User: What surface does this nanobody cover on its target, a BTB domain-containing protein from Pseudomonadota?

Target: MTESPFVTHRAILVDADYSAAGFLQSFAMAMYAGGAFPMDAKGLRNLDDHHLRVFQEMAASYRRHGEGDPDFVDVCEAIKAKRVAYAVRIKSELDEVLACDPDQYEGGRHDHSESVRFYEREHEKNLERRWIDPA

Starting nanobody: EVQLVESGGGVVQPGRSLRLSCAASGFPFPKAMMHWVRQAPGKGLEWIGNISFAGRAYYNPSLKSLVTISRDDSTNTLYLQMNSLRAEDTAIYYCARTDPRRSSSPGLDYWGKGTLVTVSS

Predicted starting complex, target first:
């Protein structure tokens, strides 16, 4: 019996933050939730041989077992939980920067304005990709 | 120089509570948003929550019922109260500061060496 790739590669699929890991994570979520979590297939071009093998193993395992694989489900729920935690953190930082007096901001008024723009844009992305519900 | 020193870790039994402390220096702590993060053995970093300079806390929804973050600006100290501890809460716990100058990457780059919490029978 072959160990699930969702056990073998859990560190890549849940813990890692680099771009190839992000692509594989989006692939897992696209399999798990379909159109609600689309993936950009162009990311395949940027995989090295190792991550391409991980992708192939994921696809083969999903074809054979689908949502019947509890390790697949566990990984996808972990990815989802990590995404929600990120979105909540971004919202908290947006709320903080909006409550801050721009003249008292540690990096000065310019850095305050840049931070507002960053957190607003990031929060908007998280709403669009459904990592957080509207307040 | 920014320094963050965590303390209060140790071995605790499941179901018990533990309070961690983080002593801060080298920056205006009362004006900073502070975070708690943990890393279980062999796992990645997990954000626990943060607390604003006004005292409003936000939590990782997966941990919300188990933790409380507070701060004491008179002693420049950040706290993490953890209740109903489980074996899965075994981890190194770190405090961190948001760097307000990092507009493209919200900061978890300033943290201490951590304090180990082991939840074991």

Expert: It covers a mostly helical surface and an adjoining loop, where acidic side chains mix with hydrophobic patches. Every structure and outcome here reflects a prediction model's view of the interface, not a laboratory measurement. Numbering is sequential along each chain, with no antibody scheme.

User: Binder P106, in CDR3, rests against target F118 and Y119. What does P to V at position 106 do?

Expert: Predicted binding is much weaker, with no reliable placement on the target. Valine is also hydrophobic, so proline's ring shape or backbone restraint probably matters.

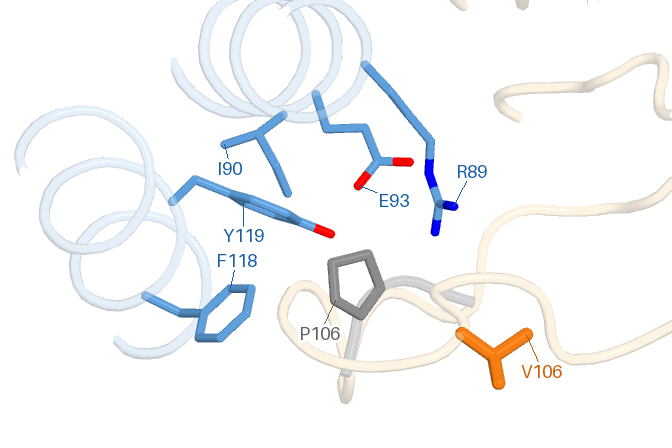
P to V at position 106, with the old side chain gray, the new one orange and target residues, including F118 and Y119, blue. Only one of the repeated predictions is pictured each time, with dashes for its possible hydrogen bonds; some don't hold up in repeat predictions, and the text doesn't count them.

User: In CDR1, P28 only grazes target E106. How about P to R at position 28?

Expert: This variant is a far poorer predicted binder and finds no dependable pose. Arginine could complement the glutamate, but proline may be shaping the loop.

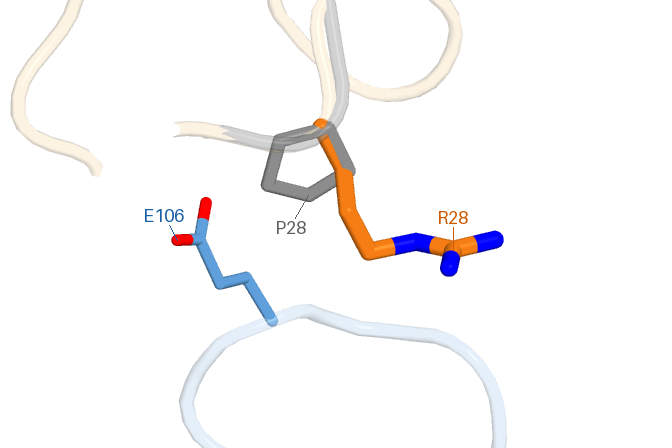
P to R at position 28, near target E106.

User: And M to Y at position 33, where the CDR1 methionine lies against target S92, E93 and E96?

Expert: Predicted binding weakens sharply, and the placement becomes uncertain. A rigid aromatic ring may not fit where flexible methionine follows the helix.

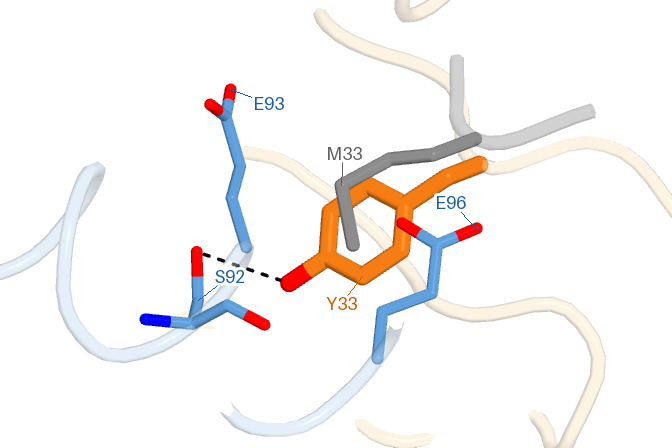
M to Y at position 33, with target S92, E93 and E96.

User: Binder H35 touches target R89, while Y58 in CDR2 contacts target S92 and hydrogen-bonds to D95. What about H to D at position 35 with Y to L at position 58?

Expert: The pair makes a much poorer predicted binder, without a trustworthy pose. Leucine cannot keep tyrosine's hydrogen bond, and aspartate may be repelled by target E93, but either substitution could be responsible.

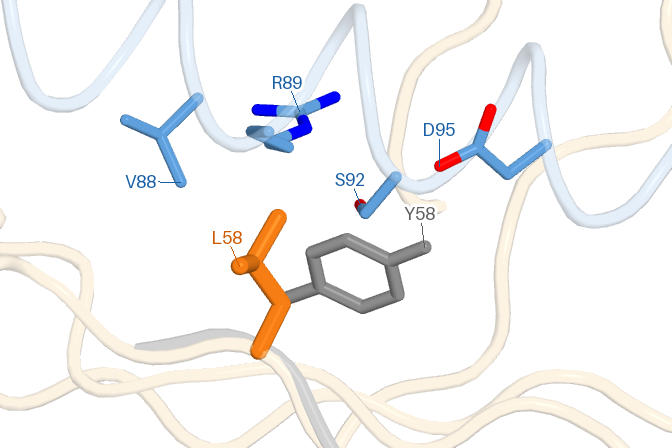
Y to L at position 58, with target V88, R89, S92 and D95.

User: Suppose that tyrosine changes differently, Y to N at position 58, alongside S to P at position 103, whose CDR3 serine touches target E114?

Expert: Predicted binding is again far weaker, and no clear pose emerges. Asparagine may be too short to reach target D95, though the proline could also contribute.

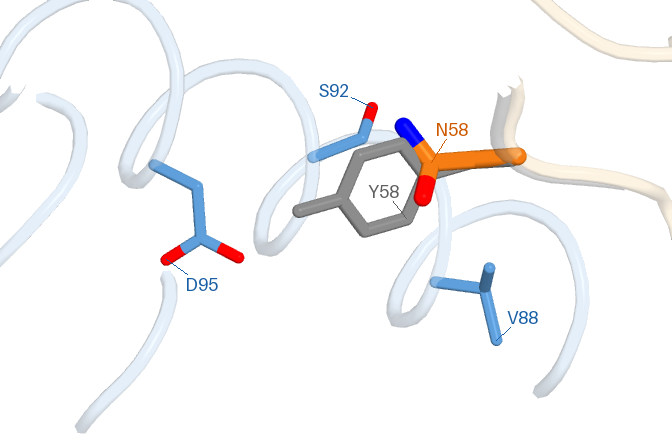
Y to N at position 58, with target V88, S92 and D95.

User: R97 in CDR3 forms a salt bridge with target E106. What follows from R to A at position 97?

Expert: Much weaker predicted binding follows, with no settled placement. Alanine removes the positive charge that probably helps hold the target's loop.

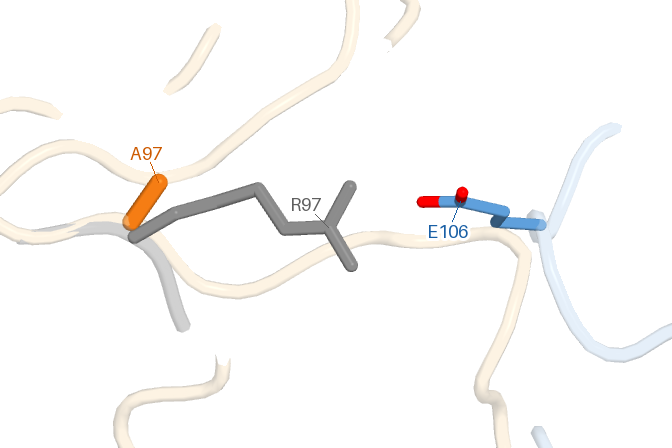
R to A at position 97, near target E106.

User: F53 in CDR2 lies against target E96 and hydrogen-bonds to it through the backbone. What if F to P at position 53 accompanies M to Y at position 33, which also touches E96?

Expert: That is a far poorer predicted binder, lacking a credible pose. The tyrosine does similar damage alone, so proline's effect cannot be read here.

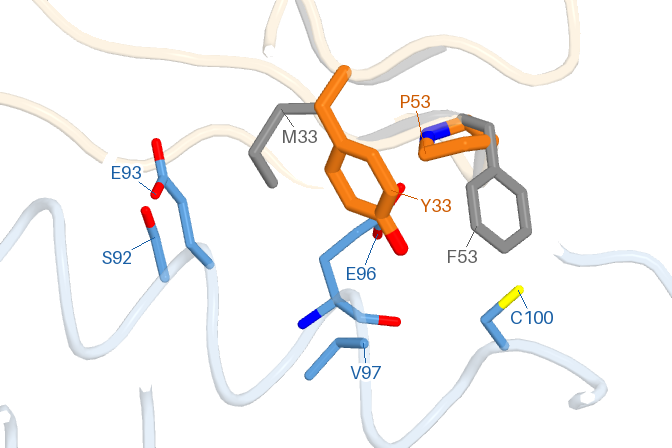
M to Y at position 33 and F to P at position 53, with target S92, E93, E96 and C100.

User: Back at the salt bridge to target E106, how does R to H at position 97 fare?

Expert: Predicted binding is much weaker, and the pose is unresolved. Histidine is shorter and mostly neutral, so arginine's reach and charge both seem relevant. The starting design remains the baseline.

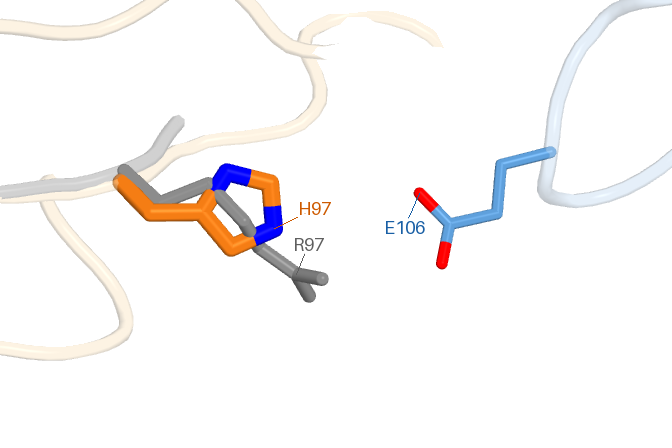
R to H at position 97, near target E106.

User: S104 in CDR3 just brushes target F118. What about S to W at position 104?

Expert: Predicted binding is stronger, and this variant becomes the baseline. Tryptophan still only brushes F118, while binder F53 gains contact with target A99 and binder S103 loses its packing against E114. These contacts do not clearly explain the gain.

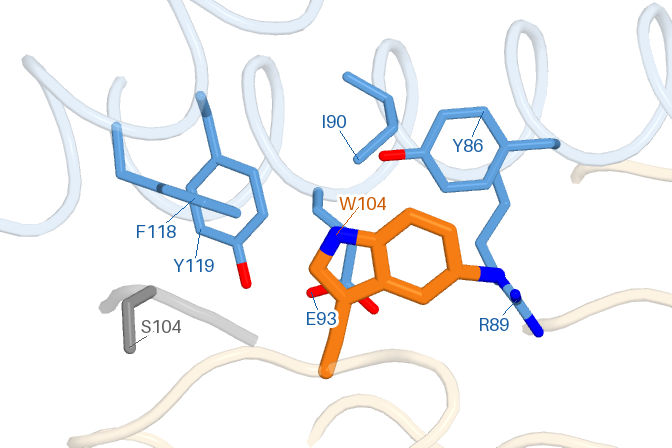
S to W at position 104, with target Y86, R89, F118 and Y119.

User: Binder S103 now lightly touches target F118. What does S to P at position 103 do here?

Expert: It gives a much poorer predicted binder. Proline meets target E114, but the nanobody shifts and its F53 loses target A99. Stiffening the loop may displace other contacts in this background.

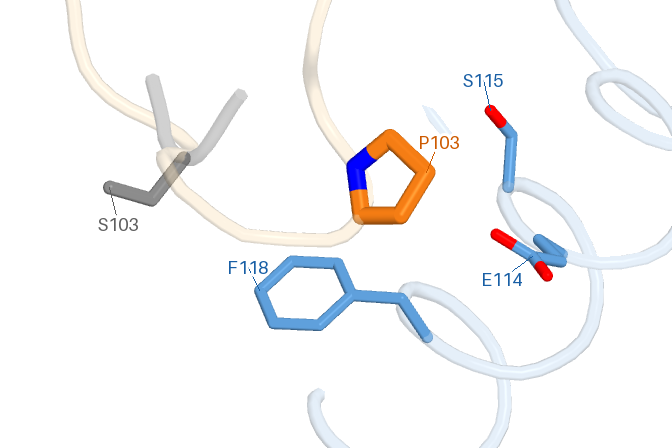
S to P at position 103, with target E114, S115 and F118.

User: A54 in CDR2 has no consistent target contact. How about A to R at position 54?

Expert: The variant is a better predicted binder, so the baseline now carries R54 and W104. Arginine merely skims target A99. Elsewhere, binder S52 gains a hydrogen bond to target E96, binder R97 regains its salt bridge to E106, and binder P100 packs against Y105. The benefit may be indirect, perhaps from positive charge near an acidic surface.

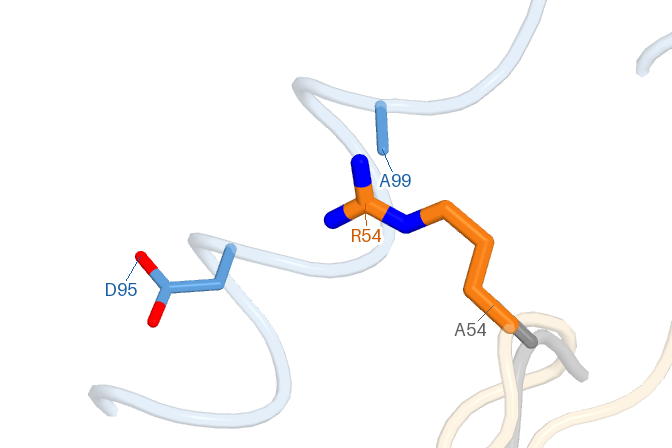
A to R at position 54, with target D95 and A99.

User: On this baseline, binder S103 makes no lasting contact. What happens with S to P at position 103?

Expert: Predicted binding is essentially unchanged, and the baseline stays. Proline rests against target E114 and S115 without a net benefit. R54 may steady the interface enough to accommodate it.

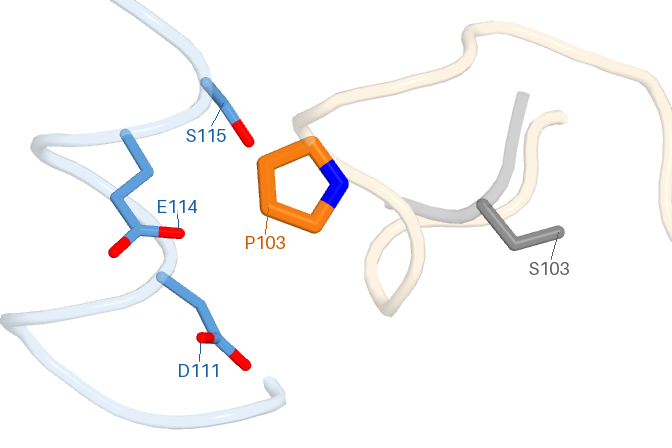
S to P at position 103, with target D111, E114 and S115.

User: Binder M33 still touches target S92, E93 and E96, and binder H35 contacts R89 and hydrogen-bonds to E93. What about M to Y at position 33 with H to R at position 35?

Expert: Predicted binding is far weaker, with no convincing pose. Two larger side chains may crowd the helix, although the tyrosine could account for the loss by itself.

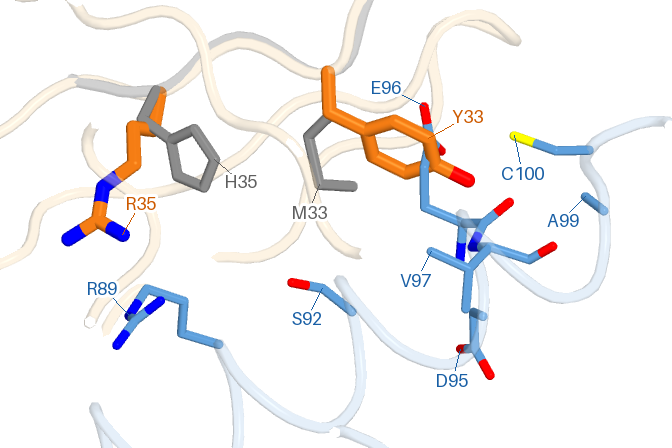
M to Y at position 33 and H to R at position 35, with target R89, S92 and E96.

User: In CDR2, N50 hydrogen-bonds to target S92, and F53 now covers target E96, A99 and C100. How do N to H at position 50 and F to H at position 53 fare?

Expert: Together they make a much poorer predicted binder. H50 keeps a hydrogen bond to S92 and packs against it, but H53 has no stable contact. The pose moves, costing binder M33 its contact with target S92, binder W47 its contact with V88, and binder Y58 its bond to D95. Lost phenylalanine packing is a plausible cause, though neither substitution is isolated.

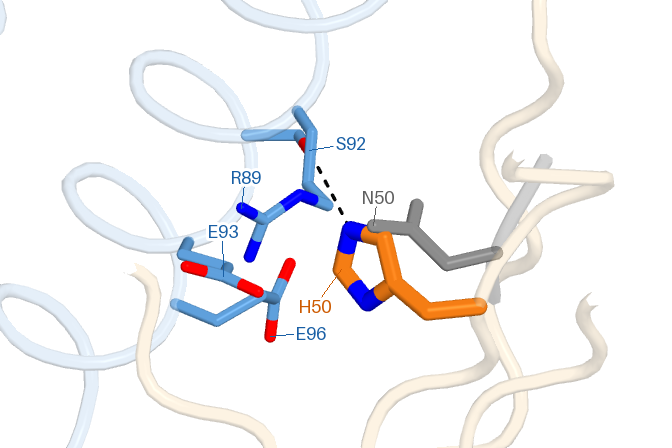
N to H at position 50, with target R89, S92, E93 and E96.

User: Binder S103 has no regular partner, and W104 grazes target F118. What about S to P at position 103 with W to S at position 104?

Expert: Predicted binding is stronger, and both substitutions enter the baseline. P103 lies against target E114 and S115, S104 grazes F118, and binder M33 loses contact with target E93. Since proline alone changes little on the same baseline, it seems to work better beside a small neighbour than beside tryptophan.

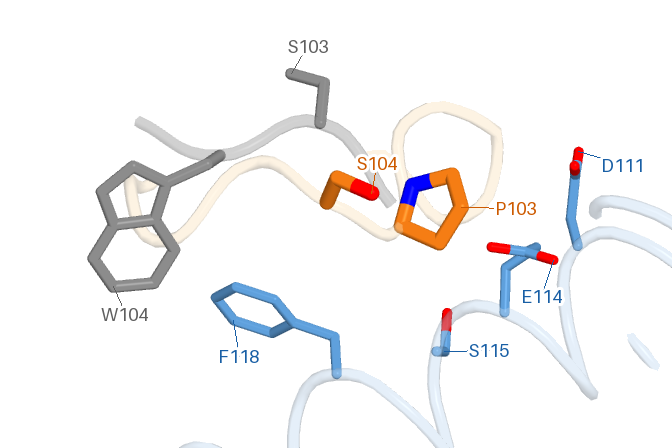
S to P at position 103 and W to S at position 104, with target E114, S115 and F118.

User: K31 in CDR1 and Y59 in CDR2 make glancing contact with target E96 and V88, respectively. What do K to D at position 31 and Y to G at position 59 do?

Expert: They weaken predicted binding, so the baseline holds. D31 has no persistent contact, while G59 still skims V88. Binder P28 loses its packing against target E106, binder R97 its salt bridge there, and binder F53 its contact with C100. Charge repulsion, a looser backbone or both may be responsible.

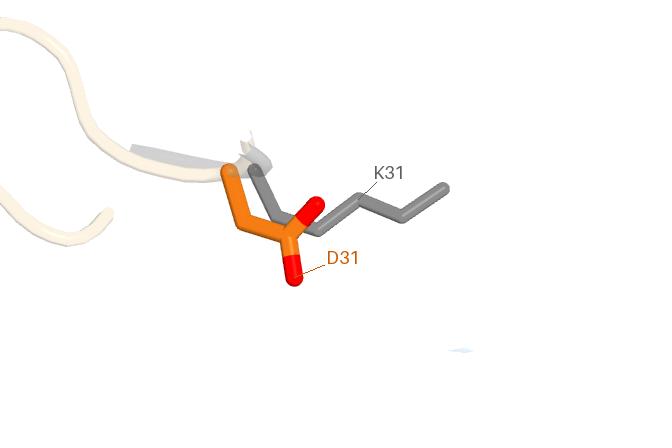
K to D at position 31, with no target residue close enough to be drawn.

User: Which design comes out best overall?

Expert: It differs from the start by A to R at position 54 and S to P at position 103. It is a far better predicted binder, with a confidently modelled interface.

Final nanobody: EVQLVESGGGVVQPGRSLRLSCAASGFPFPKAMMHWVRQAPGKGLEWIGNISFRGRAYYNPSLKSLVTISRDDSTNTLYLQMNSLRAEDTAIYYCARTDPRRPSSPGLDYWGKGTLVTVSS

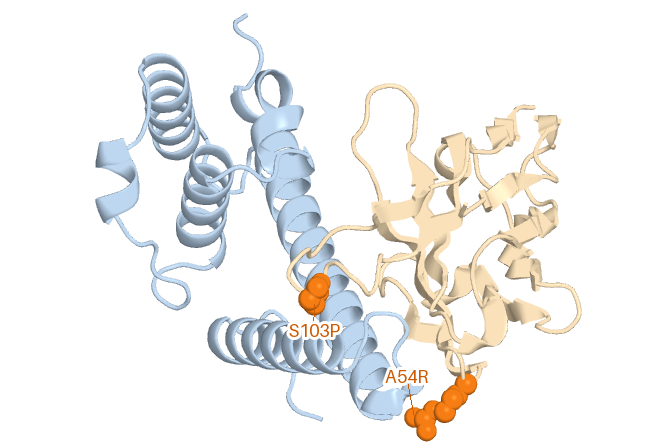
The whole final complex, with the target pale blue, the binder pale orange and side chains that differ from the start as orange spheres.

User: What does this target want from a binder?

Expert: Along the target helix from V84 to A99, the predictions favor a binder with flexible M33, aromatic W47, F53 and Y58, and hydrogen bonds from H35, N50 and S52. Target E106 suits long, positive side chains, supplied by binder R97 and R101. The binder also benefits from arginine at position 54 and proline at positions 28 and 106, the latter against target F118. Proline at position 103, facing target E114 and S115, is favored in the company of binder R54 and S104.

The predictions argue against tyrosine at binder position 33, shortening R97, or replacing P28 or P106. Substitutions at binder positions 31, 35, 50, 53, 58 and 59 also warrant caution, though that evidence comes only from paired changes.